# Designing a minibinder against a DUF2283 protein

The target is a bacterial DUF2283 domain-containing protein, possibly just one domain of it. The site comprises a strand near its N-terminus, a loop near its C-terminus and a few neighboring residues.

Target sequence: MKVVKMFYDQEGDILEVRFAAGKEGKRTGIGLNEDVTLFCDCDYSEIQGLTILAYSKLVALPPQSLSELEEAPCEVKEKVRKLLQGERLQPFLSLENDGLRLHDVRVTQLASA

Starting binder, 73 residues: NRPSKYSVTIKVLGSDRARIILRVDDEVRSLYISAEDEEPKELTLRGFELKAKLVYSEERGSWITVIELRMPN

A model of the two together, with the target as the first chain:
């Protein structure tokens, strides 16, 4: 059984996602761009979570650049691109023509005004 | 068999209320959460189990929608 935990901060418009990755050992954060960060093990082999800033705005936009990932060492970039193609991330994001498309976890604020 | 396609939608209804919608393939179910709920609300759809609640974060000064989704293998 797979478990996903999601935390949405409605005031900050921040989505956090955590996958049940066995042990709570050391993990590292990898910036894809200024708004999207991945978390994985120190060997970049298993995705553990992600954080998306300005979430509701980004899901309405065309694919976002990978500006911070492009600054990473080549071996890290290759491993992270493999993580991005993994099944765990597919409901949330994927690569499209070197851009990052955000997917089906939607947040809609009710227009209370 | 083929993996089910799913999505989770969070509709913020107010500062302390939200509606959570789970879609699996063509089937949809939802539940409503409120800051007054003492326990997480739960729903099941096609073997997916969703629990949701609102939690106030003193650190952020904000209500956080917390969702746990358990999926069949």
């Amino acid at each position: 059984m797979k478990v996903v935990k999601m935390f949405y901060d409605q005031e900050g418009d921040i989505l956090e996602v955590r996958f049940a990755a066995g042990k709570e050992g050391k993990r590292t954060g990898i910036g894809l761009n200024e708004d999207v960060t991945l978390f994985c093990d120190c060997d970049y082999s298993e995705i553990q979570g992600l954080t998306i800033l300005a979430y509701s705005k980004l899901v309405a936009l065309p694919p976002q650049s990978l500006s911070e990932l492009e600054e990473a060492p080549c071996e890290v970039k290759e491993k992270v691109r493999k993580l991005l193609q993994g099944e765990r991330l597919q409901p949330f994001l994927s690569l499209e023509n070197d851009g990052l498309r955000l997917h089906d976890v939607r947040v809609t604020q009710l227009a209370s005004a | 068999n083929r993996p089910s396609k799913y999505s989770v939608t969070i509709k913020v209804l107010g500062s302390d209320r939200a509606r959570i919608i789970l879609r699996v393939d063509d089937e949809v179910r939802s539940l409503y959460i409120s800051a007054e709920d003492e326990e997480p609300k739960e729903l099941t759809l096609r073997g997916f189990e969703l629990k949701a609640k609102l939690v106030y974060s003193e650190e952020r000064g904000s209500w956080i929608t917390v969702i746990e989704l358990r999926m069949p293998n």

All structures and binding outcomes here are computed, and none is measured. The binder's strand 6 pairs with the target strand, while its strand 1 lies along the target loop. Each trial mutates one binder residue in the best design so far and is compared with that design.

## The two contact strands

Problem 1. Thr65, in strand 6, makes a backbone hydrogen bond with target Tyr8. How does Thr65Ala fare?

Solution. It is inferior by the score and is dropped. The bond survives, while binder Val12 trades target Gln109 for Tyr8. Threonine's side chain may help set the local geometry.

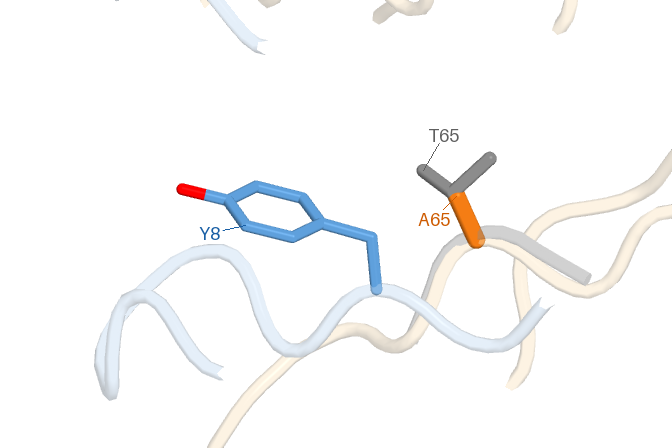
Thr65Ala beside target Tyr8, with the old side chain gray, the new one orange and target residues blue, as in every close-up. Dashes in these pictures mark polar contacts in a single prediction; the text counts only contacts that most of the models share.

Problem 2. Ser7, in strand 1, rests against target Asp104. What does Ser7Arg do?

Solution. The score is about level, so serine stays. Arginine only grazes target Pro91, His103 and Asp104, forming no salt bridge, and strand 1 loses contacts with target Thr108, Gln109 and Leu110. A nearby opposite charge does not guarantee a pairing.

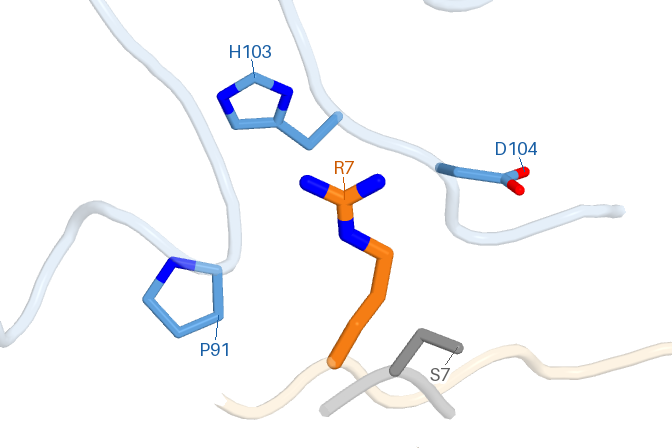
Ser7Arg with target Pro91, His103 and Asp104.

Problem 3. Lys11, in strand 1, just brushes target Thr108. What follows from Lys11Glu?

Solution. The mutant is superior by the score and becomes the best design so far. Glutamate packs against Thr108, although binder Val12 loses its backbone bond to target Leu110. The closer fit may outweigh that loss.

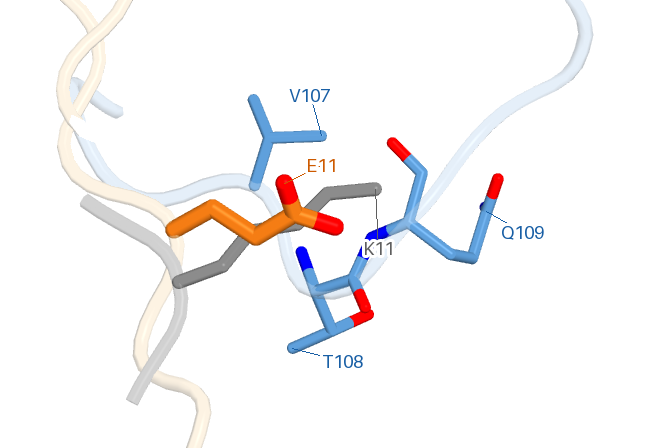
Lys11Glu with target Val107, Thr108 and Gln109.

Problem 4. Ile10, in strand 1, now shares a backbone hydrogen bond with target Val105. What happens with Ile10Asp?

Solution. Far inferior by the score, it is discarded. No reliable bound arrangement is predicted. A short, charged side chain probably suits the largely nonpolar surroundings poorly.

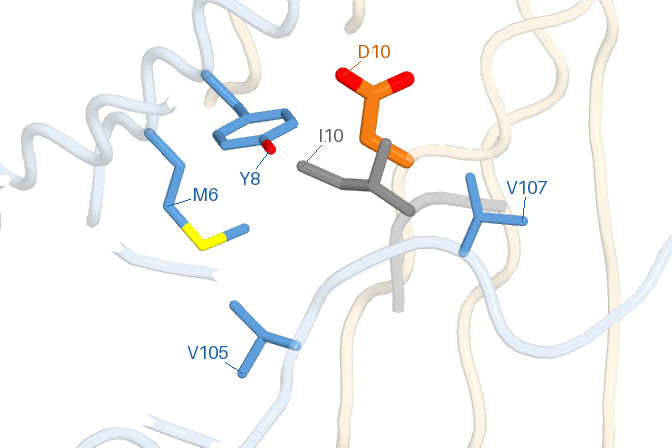
Ile10Asp with target Met6, Tyr8, Val105 and Val107.

## Strand 6 and its preceding loop

Problem 5. Arg60, in a loop, forms salt bridges with target Asp9 and Glu16. How does Arg60Asn compare?

Solution. The score hardly moves, and arginine remains. Asparagine hydrogen-bonds to Asp9, which suggests that a neutral polar contact can stand in for the charge pairs.

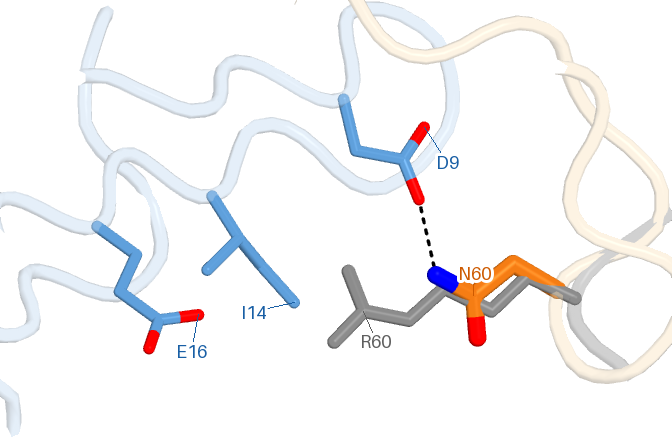
Arg60Asn with target Asp9, Ile14 and Glu16.

Problem 6. Ile67, in strand 6, has a backbone hydrogen bond with target Met6. What does Ile67Glu bring?

Solution. This design is far inferior by the score and is set aside. The complex cannot be modelled with confidence. Likely causes are a charge placed beside methionine and the loss of isoleucine's strand-favoring branch.

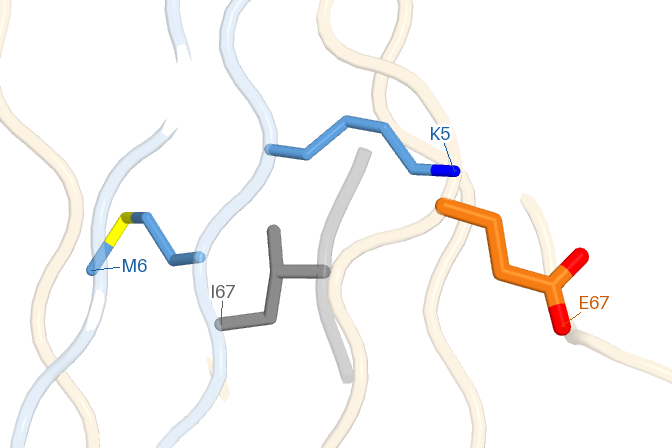
Ile67Glu, laid onto the earlier design's pose, with target Lys5 and Met6.

Problem 7. Ser62, in strand 6, hydrogen-bonds to target Asp9 and touches target Glu11. What is the effect of Ser62Gln?

Solution. Glutamine is inferior by the score, so serine stays. Both interactions persist, leaving the decline unexplained by the contacts.

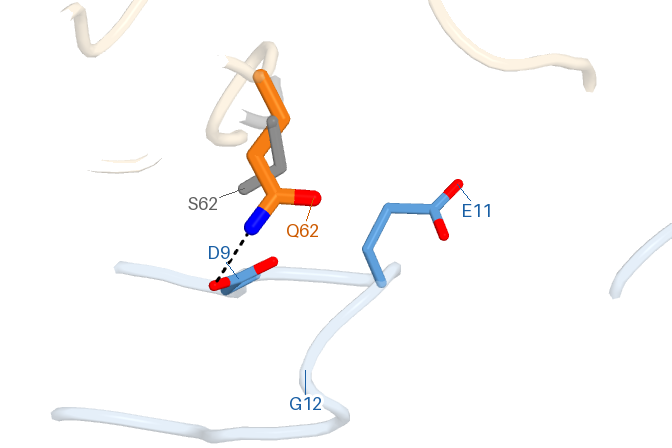
Ser62Gln with target Asp9, Glu11 and Gly12.

## Strand 1 and the N-terminal loop

Problem 8. Val12, at the end of strand 1, packs against target Gln10. How does Val12Pro turn out?

Solution. It is superior by the score and is carried forward with Lys11Glu. Proline keeps Gln10 and also reaches target Val107. Its ring adds nonpolar contact and may steady the strand's end.

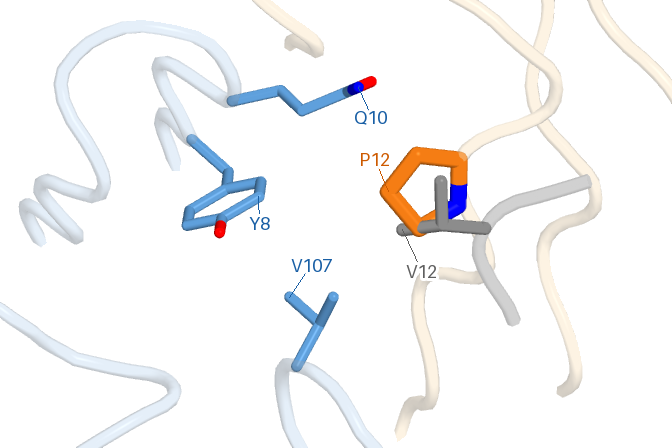
Val12Pro with target Tyr8, Gln10 and Val107.

Problem 9. Arg2, in the N-terminal loop, has no lasting contact with the target. What comes of Arg2Pro?

Solution. By the score the mutant is superior, and it becomes the best design so far. Proline makes no stable contact either, so any explanation, such as a stiffer terminus, is speculative.

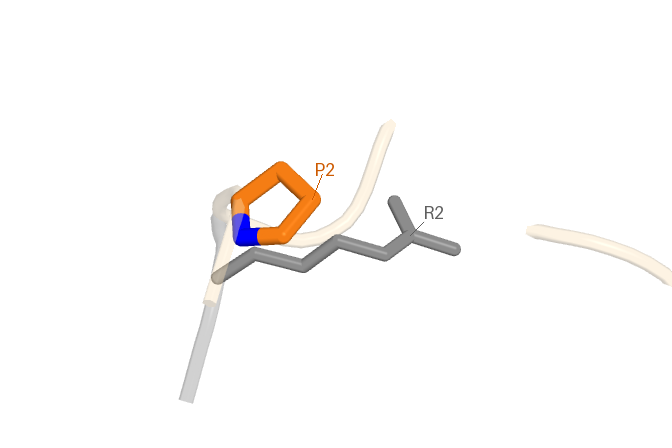
Arg2Pro, with the old binder laid onto the new pose and no target residue close enough to draw.

Problem 10. Ile10 now packs against target Tyr8 and Val105. What does Ile10Val do?

Solution. The result is far inferior by the score, and isoleucine stays. Valine keeps Tyr8 but misses Val105. Binder Glu11 also loses target Thr108, and binder Pro12 loses target Val107. Removing one carbon apparently loosens this whole stretch.

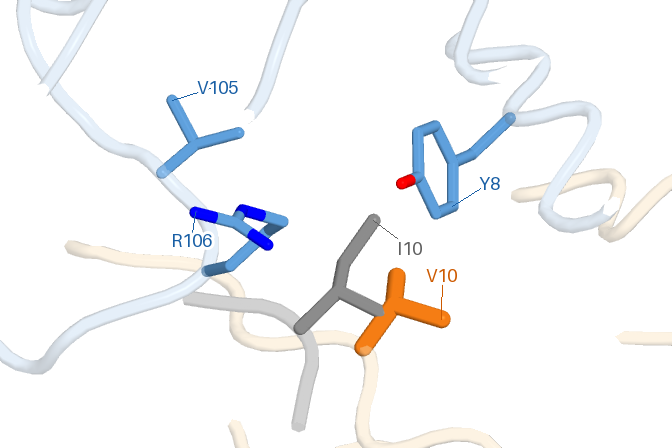
Ile10Val with target Tyr8, Val105 and Arg106.

## The middle of strand 6

Problem 11. Thr65 holds its backbone bond to target Tyr8. How does Thr65Val compare?

Solution. Valine is far inferior by the score and is dropped. The bond remains, but binder Glu11 and Pro12 lose target Thr108 and Val107, respectively. Valine mimics threonine's shape and, like alanine, lacks its hydroxyl, so that group may matter despite showing no bond to the target.

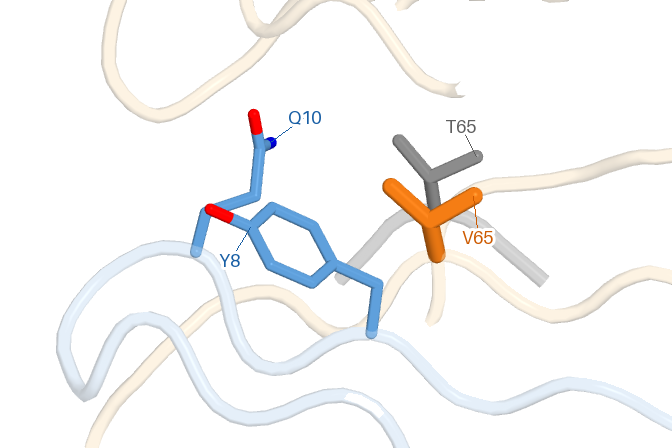
Thr65Val with target Tyr8 and Gln10.

Problem 12. Ile64 lies against target Phe7 and Asp9. What follows from Ile64Met?

Solution. The mutation is inferior by the score and is not kept. Methionine touches the same residues, and binder Arg60 regains a salt bridge with target Glu16. These contacts do not explain the decline, though an unbranched chain may support the strand less well.

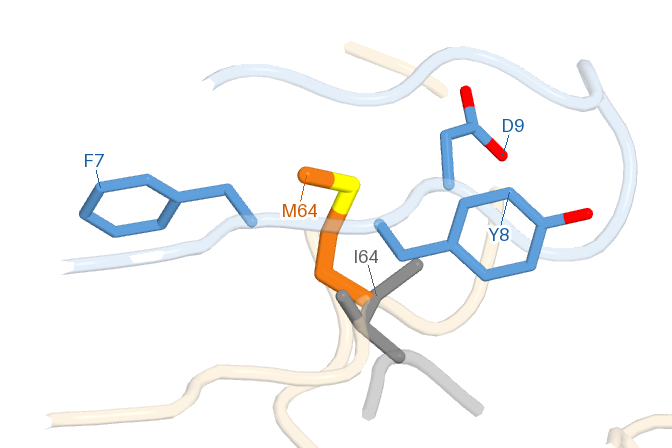
Ile64Met with target Phe7, Tyr8 and Asp9.

Problem 13. Ile67 both packs against target Met6 and bonds to its backbone. What happens with Ile67Met?

Solution. It proves far inferior by the score, so isoleucine remains. Both interactions survive, but binder Glu11 loses target Thr108 and binder Met71 loses target Val4. Together with the glutamate trial, this suggests that the position needs a branched shape as well as nonpolar character.

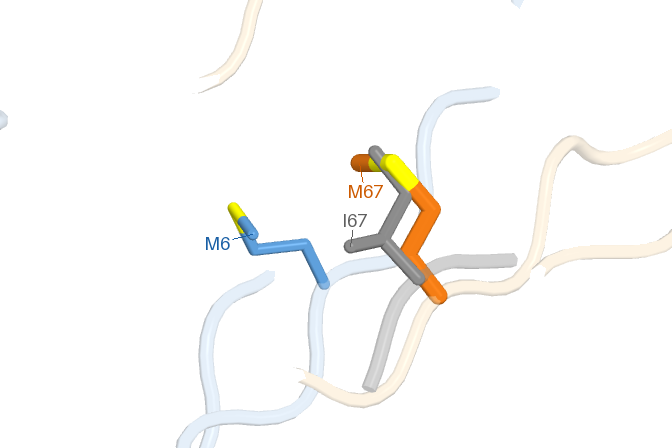
Ile67Met with target Met6.

## Around target Leu110 and Tyr8

Problem 14. Leu13, in the loop after strand 1, packs against target Leu110. How does Leu13Pro fare?

Solution. The design is far inferior by the score and is discarded. Proline has no persistent target contact, and binder Glu11 and Pro12 lose target Thr108 and Val107. Binder Thr9 gains Val107 and Ile10 gains a backbone bond to target Val105, but these apparently cannot replace the leucine pairing.

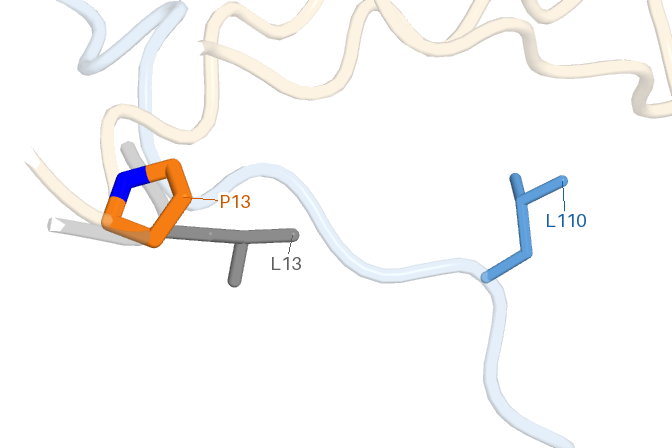
Leu13Pro with target Leu110.

Problem 15. Ile10 sits against target Tyr8 and Val105. What does Ile10Gly bring?

Solution. Glycine is far inferior by the score and is set aside. It only skims target Val107, the binder shifts position, and binder Glu11 and Pro12 again lose Thr108 and Val107. Like aspartate and valine, it seems to lack the nonpolar reach needed here.

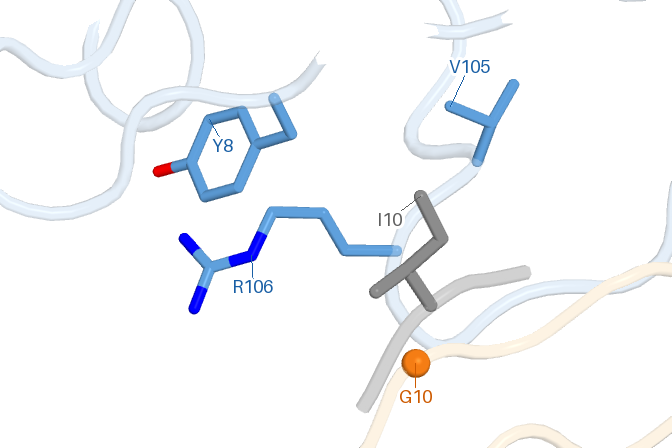
Ile10Gly with target Tyr8, Val105 and Arg106.

Problem 16. Thr65 meets target Tyr8 through the backbone. What is the effect of Thr65Tyr?

Solution. By the score it is far inferior, and threonine stays. Tyrosine keeps the backbone bond, packs against target Tyr8 and Gln10, and hydrogen-bonds to Gln10. However, binder Glu11 and Pro12 lose target Thr108 and Val107, so the ring may crowd strand 1. All three replacements point to a preference for a compact side chain with a hydroxyl.

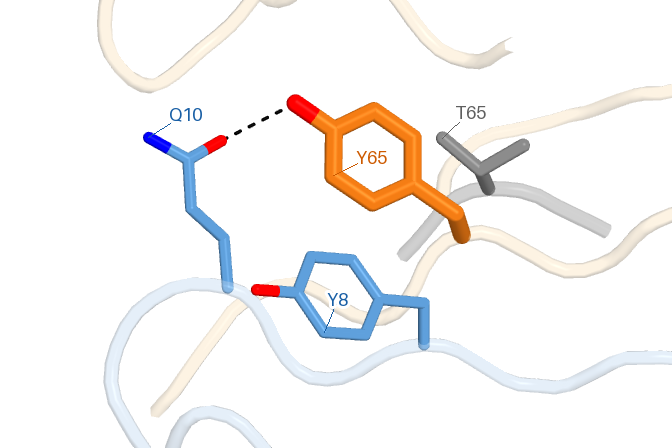
Thr65Tyr with target Tyr8 and Gln10.

## What the target wants

The best design overall carries Arg2Pro, Lys11Glu and Val12Pro. It is far superior to the start by the score, and its interface is predicted with confidence.

Final binder: NPPSKYSVTIEPLGSDRARIILRVDDEVRSLYISAEDEEPKELTLRGFELKAKLVYSEERGSWITVIELRMPN

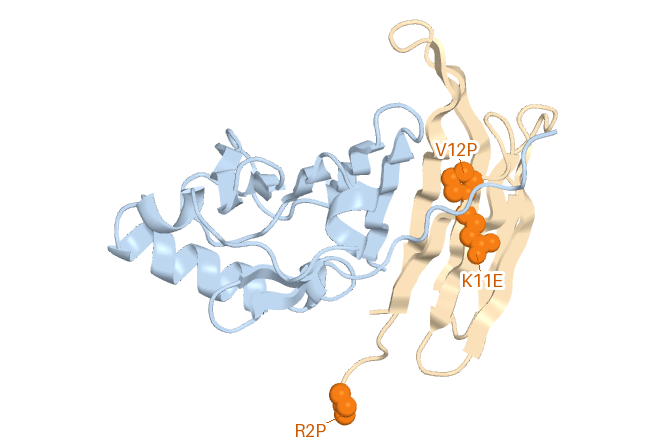
The final complex, with the target pale blue, the binder pale orange and the side chains that differ from the start as orange spheres.

The predictions favor two strands gripping the target together. In strand 6, binder residues 65, 67, 69 and 71 bond to the backbone of target Tyr8, Met6, Val4 and Lys2. Branched isoleucines are favored at 64 and 67, and small hydroxyl-bearing side chains at 62 (serine) and 65 (threonine).

Along strand 1 and the next loop, the predictions favor binder Ile10 against target Tyr8 and Val105, Glu11 against Thr108, Pro12 against Gln10 and Val107, and Leu13 against Leu110. Proline is also favored at binder position 2, while 7 and 60 tolerate the one alternative tried at each.

The models argue against acidic residues at binder positions 10 and 67, smaller ones at 10, methionine at 64 or 67, proline at 13, and bulk at 65 that gains contacts at strand 1's expense.